# Designing a minibinder against an Aeromonas DUF2787 family protein

The starting design is a 72-residue minibinder with three helices, set against a DUF2787 family protein from Aeromonas, or possibly one domain of it.

Target: MTIPFIQEGLPLPVGAPLMALLSQALHQQDINLAEHQHIVFNFLNLNYHPLKGGYHPVEIQIARQEAGWQIETIRDLCYAGYHKMCGLEPELAFDFANLRFEHIYLGELEREEASDLYRLWERNFCAYHAIGAYQLTLQLDASYVSTH

Starting binder: MMTAKEVLRRMLAEMGGDPDEVDDVDDEDYAKYVIRRYLAFSGIRFPIALSDDEDVDRLVNRMYERIKQRPR

The predicted pose of the binder on its target:
Amino acid sequence: MTIPFIQEGLPLPVGAPLMALLSQALHQQDINLAEHQHIVFNFLNLNYHPLKGGYHPVEIQIARQEAGWQIETIRDLCYAGYHKMCGLEPELAFDFANLRFEHIYLGELEREEASDLYRLWERNFCAYHAIGAYQLTLQLDASYVSTH
Amino acid sequence: MMTAKEVLRRMLAEMGGDPDEVDDVDDEDYAKYVIRRYLAFSGIRFPIALSDDEDVDRLVNRMYERIKQRPR
Repeated sequence: MTIPFIQEGLPLPVGAPLMALLSQALHQQDINLAEHQHIVFNFLNLNYHPLKGGYHPVEIQIARQEAGWQIETIRDLCYAGYHKMCGLEPELAFDFANLRFEHIYLGELEREEASDLYRLWERNFCAYHAIGAYQLTLQLDASYVSTH
Repeated sequence: MMTAKEVLRRMLAEMGGDPDEVDDVDDEDYAKYVIRRYLAFSGIRFPIALSDDEDVDRLVNRMYERIKQRPR
């Protein structure tokens, strides 16, 4: 079963590999899409360390719309700055809902820059997932309206 | 807006280097060296499924061009 993702109007080149990855993840967890309005995917590698590095946590938020499911945000998180033990911050943030794309050190990205970085990011993320780099945690209906 | 020097200092610090070692932000080879090491450490890692050297060089060059547009 495939999630009916809304592809029309997406500002960045979100590809079939990512959509298939998310669909398979929900299928494996036996999630009933009809019961939910918002889903947050948290992809984690437990060995990611502020000093040793590793695979960054990835957060993907999707929300149900009339025509299907909309990818709202993708965030790639890192330990950053002079005090790496201060916690995780978004290194890359793709906010499709507000059309805002940012890199932690470059600031707000123009759409063409964001598309180039997004393509490289998606390819890397899917490759890391394929080799088993991540443990997945799902958060269902965690939005403001999550009183479902 | 962070300066070009401050961006490079933060990149160096993320990989455990000393940010006070950043000196010549106009040196393209040095700046790209810092960017390359940052990418090898940070969350935009070189993918197993992509060409290692060409993809890295392209990304390093793109990031360098963006950083050099900042105030020094």

All structures and outcomes here are a model's predictions, not measurements.

The binder's first helix lies along target Tyr82 and Tyr105. From its second helix, Tyr38 hydrogen-bonds to target Glu91 and His103. Its third helix meets target Leu106, Glu113, Asp116 and Leu117. Each step alters the working design, the best so far, and is compared with it. Substitutions always refer to the binder.

## Step 1

Q: What happens with p.Arg62Met in helix 3, plus p.Phe46Ala and p.Arg70Met in loops?

A: Predicted affinity rises sharply, and all three substitutions are kept. Binder residue 62 trades a salt bridge with target Asp116 for contact with Glu113. Residue 70 gives up hydrogen bonds to the target backbone and rests against Leu106, while residue 46 loses a faint touch on Tyr128. Nonpolar contact may suit this edge, though no single substitution can take the credit.

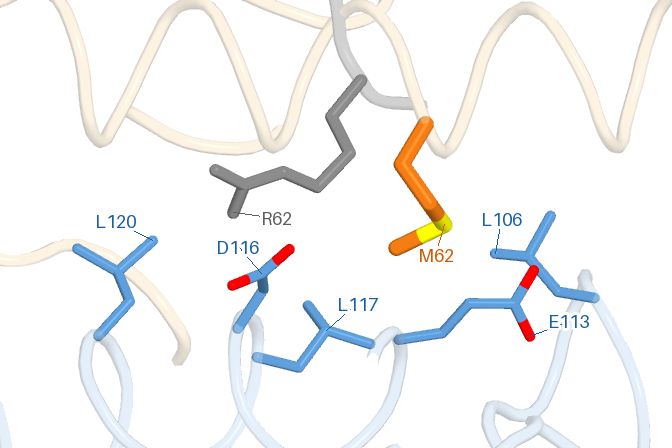
The site of p.Arg62Met near target Glu113 and Asp116, with the old side chain gray, the new one orange and target residues blue. Throughout, dashed lines are the polar contacts of just the one model drawn; the text goes by what most predictions agree on, which may be fewer bonds.

## Step 2

Q: How does p.Met70Phe, just beyond helix 3, fare?

A: The modelled interface improves, and Phe70 stays. Both side chains touch target Leu106, but a broad, rigid ring probably covers it better. Binder Arg66 also gains contact with that leucine.

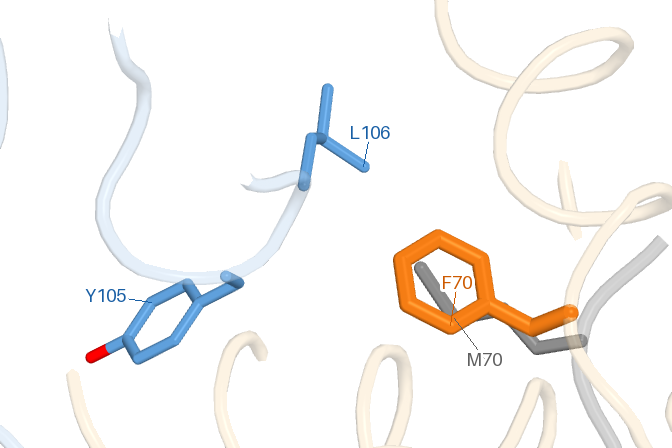
A view of p.Met70Phe beside target Tyr105 and Leu106.

## Step 3

Q: What follows from p.Met11Lys in helix 1 and p.Met63Phe in helix 3?

A: Predicted affinity falls steeply, so neither is kept. The methionines lay against target Tyr105 and Leu106, respectively, and the variant cannot be placed reliably. A buried charge or an oversized ring could be responsible.

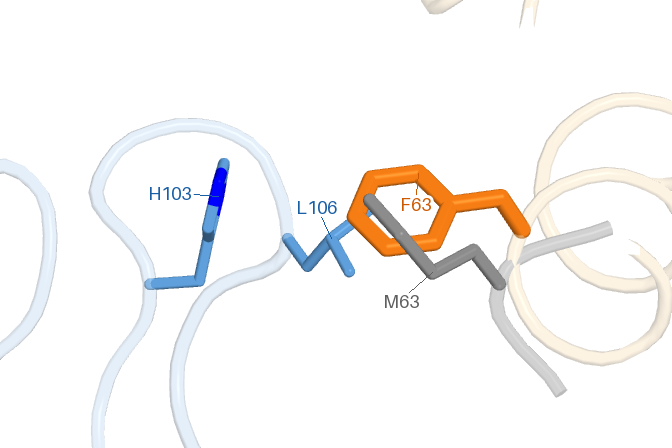
The site of p.Met63Phe with target His103 and Leu106.

## Step 4

Q: What do p.Ile44Val and p.Arg45Val do in the loop after helix 2?

A: The pair is expected to enhance affinity and joins the working design. The old residues lay against the target loop from Gly53 to Tyr55. Now Val44 nestles against target Leu117, Leu120 and Trp121, and Val45 meets Leu120. Compact, nonpolar side chains appear to suit this hydrophobic helix face.

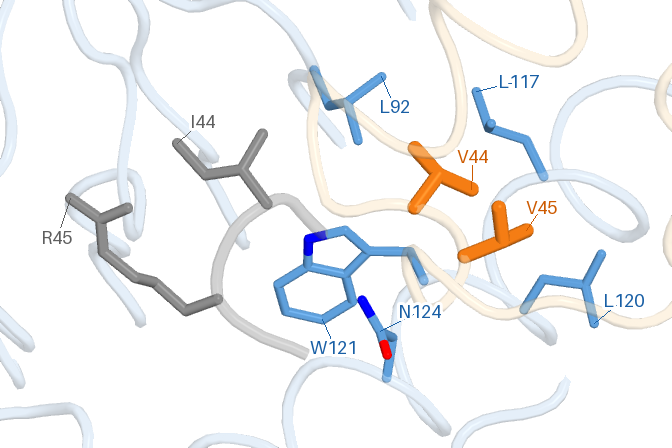
The old binder laid onto the new pose, showing p.Ile44Val and p.Arg45Val near target Leu117, Leu120 and Trp121.

## Step 5

Q: What about p.Met11Leu in helix 1, with p.Met2Arg and p.Gly16Gln in the flanking loops?

A: The variant scores far below the working design and is dropped. Leu11 still touches target Tyr105, and Arg2 hydrogen-bonds to the backbone of target Ile104 and Tyr105. However, residue 16 loses its light touch on Lys84, and binder Glu6 and Pro19 both leave Tyr82. Loosening around that tyrosine may outweigh the new bonds.

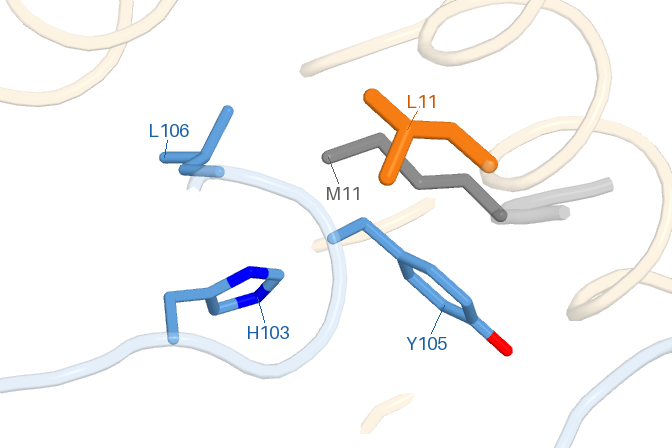
A view of p.Met11Leu near target His103, Tyr105 and Leu106.

## Step 6

Q: What if p.Arg9Gln in helix 1 accompanies p.Met11Lys and p.Met63Phe?

A: The modelled interface deteriorates badly, and the set is discarded. Binder Arg9 only grazed target Tyr82. Replacing it does not offset the methionine substitutions, and the placement is again uncertain.

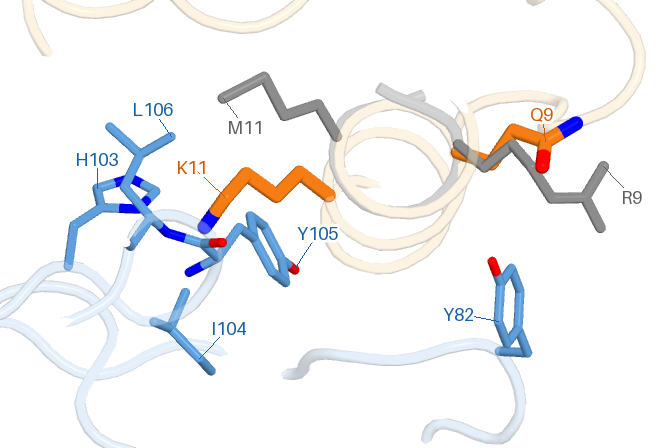
The variant laid onto the earlier pose, showing p.Met11Lys and p.Arg9Gln near target Tyr82 and Tyr105.

## Step 7

Q: Does p.Asp27Ser, in the loop before helix 2, make a difference?

A: Predicted affinity holds about level, and Asp27 stays. Neither side chain engages the target consistently. Binder Val7 loses contact with target Tyr105, at no evident cost.

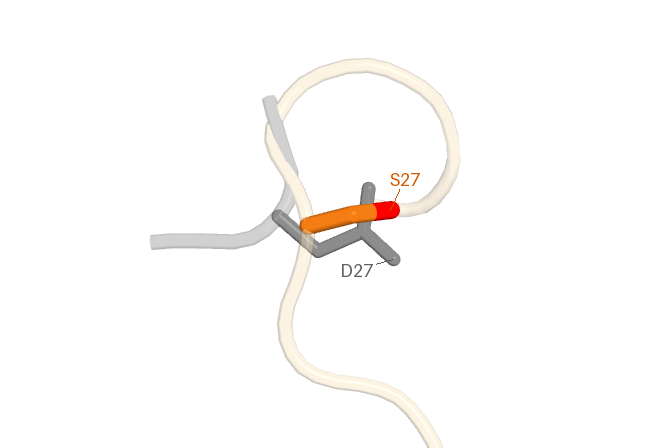
The site of p.Asp27Ser, with no target residue close enough to draw.

## Step 8

Q: How do p.Ala46Ser in a loop and p.Asp55Asn and p.Arg66Lys in helix 3 compare?

A: The variant scores about even and is not adopted. Lys66 preserves the salt bridge to target Glu113 and a hydrogen bond to the Glu108 backbone, suggesting that either positive side chain can serve. Asn55 loses the salt bridge to target Arg119, while Ser46 gains a backbone hydrogen bond with target Asn124. These effects may cancel.

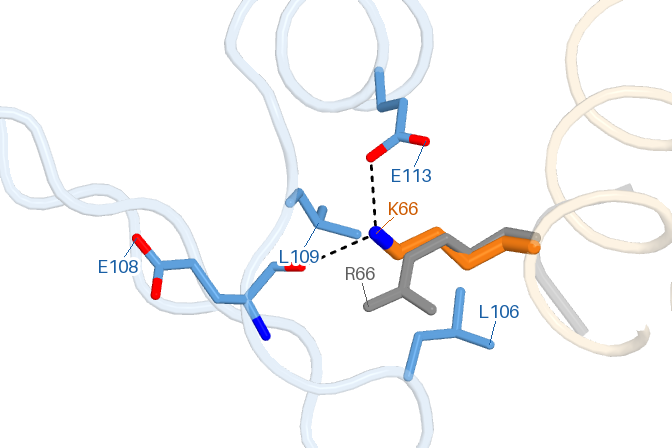
A view of p.Arg66Lys among target Leu106, Glu108, Leu109 and Glu113.

## Step 9

Q: What do p.Met11Lys and p.Met63Phe do by themselves in the current working design?

A: Predicted affinity decreases drastically, and the methionines remain. They normally cover target Tyr105 and Leu106, and with the replacements no dependable arrangement emerges. Because these substitutions always appear together, their effects cannot be separated.

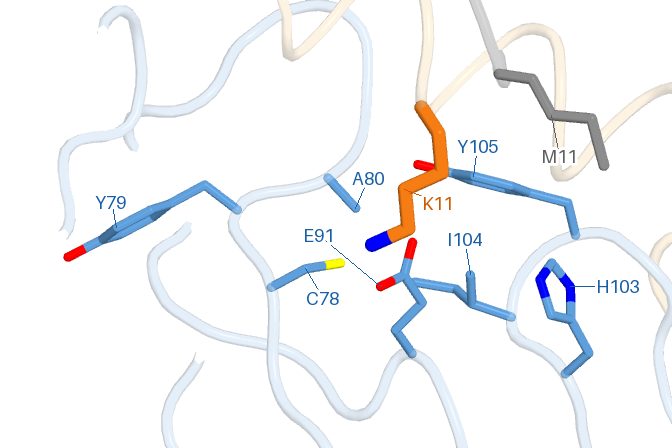
The variant laid onto the earlier pose, showing p.Met11Lys near target Glu91, His103 and Tyr105.

## Step 10

Q: What comes of p.Arg10Asn in helix 1 and p.Arg66Asn in helix 3?

A: They are expected to reduce affinity and are left behind. Asn66 hydrogen-bonds to target Glu113 but loses arginine's salt bridge and its bonds to the backbone of Leu106 and Glu108. It may be too short, as well as uncharged. Asn10 still touches target Tyr82 and Tyr105, but binder Glu6 lets go of Tyr82.

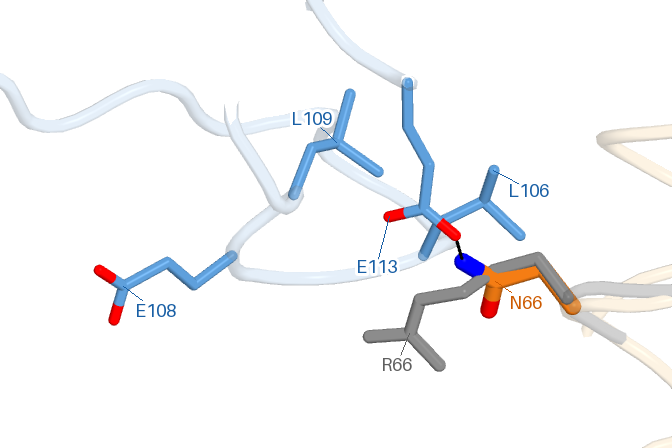
The site of p.Arg66Asn near target Leu106, Glu108 and Glu113.

## Step 11

Q: How does the design respond to p.Arg10Ile in helix 1 and the loop substitution p.Val44Met?

A: Predicted affinity falls, so the working design stands. Met44 reaches target Glu91 and Leu92 and retains Leu117, but leaves Leu120 and Trp121, perhaps being too long for valine's niche. Ile10 keeps contact with target Tyr82 and Tyr105, yet binder Glu6 again loses Tyr82.

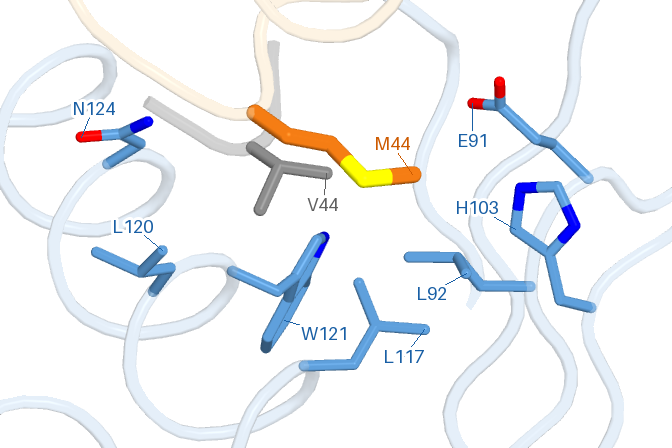
A view of p.Val44Met among target Leu92, Leu117, Leu120 and Trp121.

## Step 12

Q: What results from p.Asp53Asn in a loop, with p.Arg58Pro and p.Arg66Tyr in helix 3?

A: The modelled interface deteriorates severely, and none is kept. Salt bridges disappear from binder residue 53 to target Arg123, from 55 to Arg119, from 58 to Asp116 and from 66 to Glu113. Tyr66 still covers target Leu106, but binder Val44 slips off Leu117 and Leu120. Proline may also distort the helix.

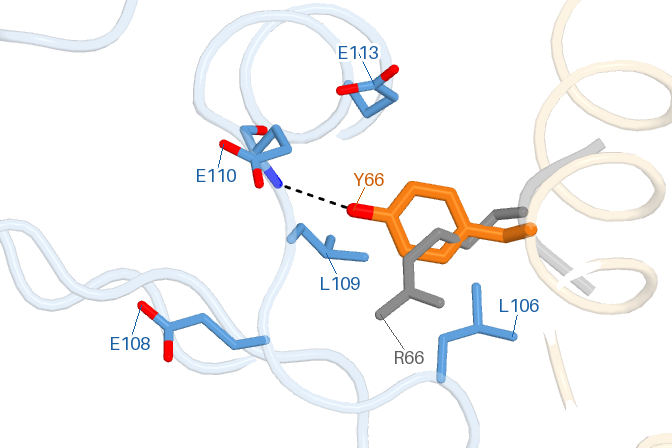
The site of p.Arg66Tyr with target Leu106, Leu109, Glu110 and Glu113.

## Step 13

Q: What is the effect of p.Gly17Gln, in the loop after helix 1?

A: Predicted affinity is essentially unchanged, and Gly17 remains. Neither residue makes lasting contact with the target, which probably explains the tolerance.

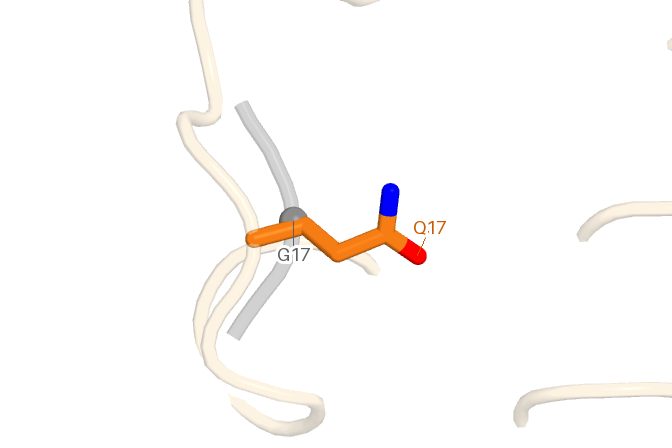
A view of p.Gly17Gln, with no target residue near enough to show.

## Step 14

Q: Where do p.Glu6Met in helix 1 and the loop substitution p.Pro47Arg lead?

A: The variant scores below the working design and is set aside. Met6 loses glutamate's contact and hydrogen bond with target Tyr82, while Arg47 only brushes target Asn124 and Tyr128. Binder Asp55 also loses its salt bridge to Arg119. The new side chains seem to offer little in return.

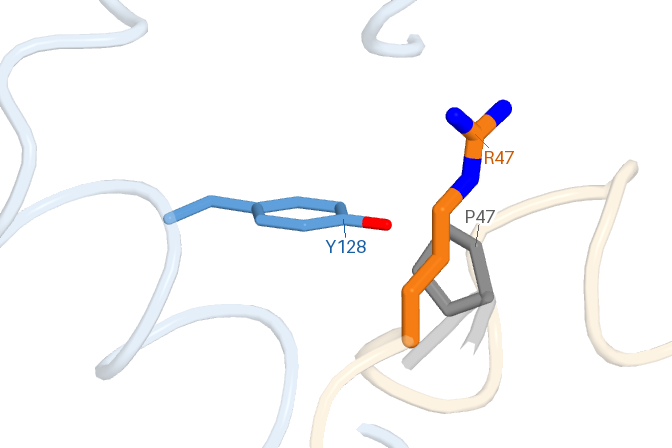
The site of p.Pro47Arg beside target Tyr128.

## Step 15

Q: What happens with p.Tyr38Ala in helix 2, plus p.Asp55Met and p.Arg58Glu in helix 3?

A: Predicted affinity decreases greatly, and the set is rejected. The binder sits differently, and Ala38 has none of tyrosine's hydrogen bonds to target Glu91 and His103. Glu58 puts a negative charge near target Asp116, where arginine formed a salt bridge. Met55 trades the bridge to Arg119 for contact with target Leu92 and Trp121, which apparently does not compensate.

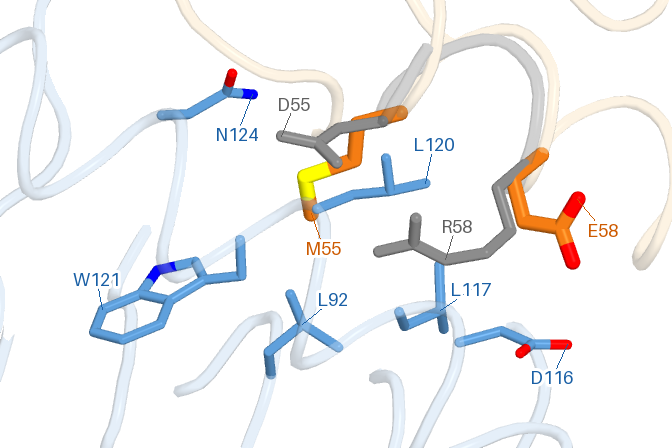
The old binder laid onto the new pose, showing p.Asp55Met and p.Arg58Glu near target Asp116, Leu120 and Trp121.

## Step 16

Q: How does p.Glu65Arg in helix 3 fare?

A: Predicted affinity hardly moves, and Glu65 stays. Neither side chain holds on to the target, so reversing the charge presumably matters little.

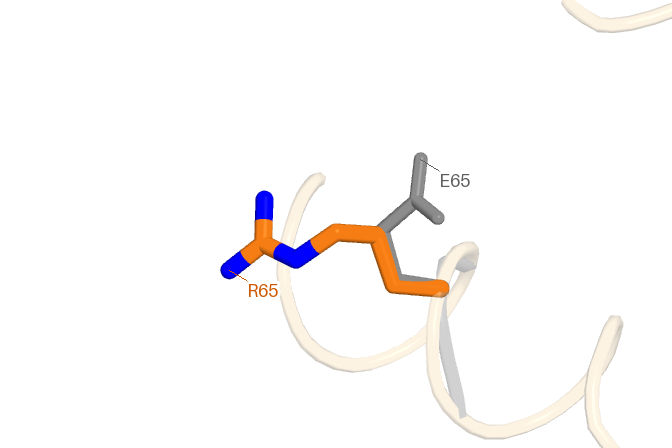
A view of p.Glu65Arg, with no target residue close enough to draw.

## The resulting design

The best design is the one from step 4, carrying p.Ile44Val, p.Arg45Val, p.Phe46Ala, p.Arg62Met and p.Arg70Phe. Its predicted affinity is far above that of the start, and its interface is modelled with confidence.

Final binder: MMTAKEVLRRMLAEMGGDPDEVDDVDDEDYAKYVIRRYLAFSGVVAPIALSDDEDVDRLVNMMYERIKQFPR

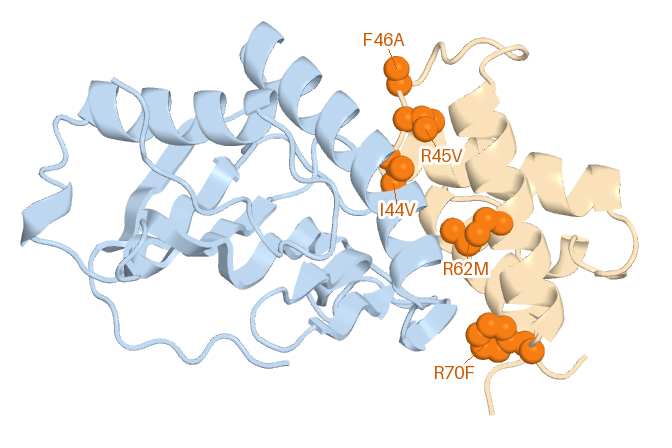
The whole final complex, with the target pale blue, the binder pale orange and side chains that differ from the start as orange spheres.

## What this target wants

The predictions favor nonpolar cover for two target patches. Around Tyr105 and Leu106, the binder supplies Met11, Met63, Ile67 and Phe70, with a ring preferred over methionine at 70. Against Leu117, Leu120 and Trp121, it supplies compact valines at 44 and 45, alongside Leu59.

They also favor polar partners around those patches: binder Glu6 for target Tyr82, Tyr38 for Glu91 and His103, and a long positive side chain at 66 for Glu113. Binder Asp53, Asp55 and Arg58 complement the target helix's charges, although the bridge from 55 looks dispensable. Most of this evidence comes from grouped substitutions, so individual roles are inferred.

The predictions argue against pairing Lys11 with Phe63, losing the hold on target Tyr82, removing several salt bridges at once, or placing a negative charge beside target Asp116. The substitutions tried away from the interface, at binder positions 17, 27 and 65, offer no predicted gain.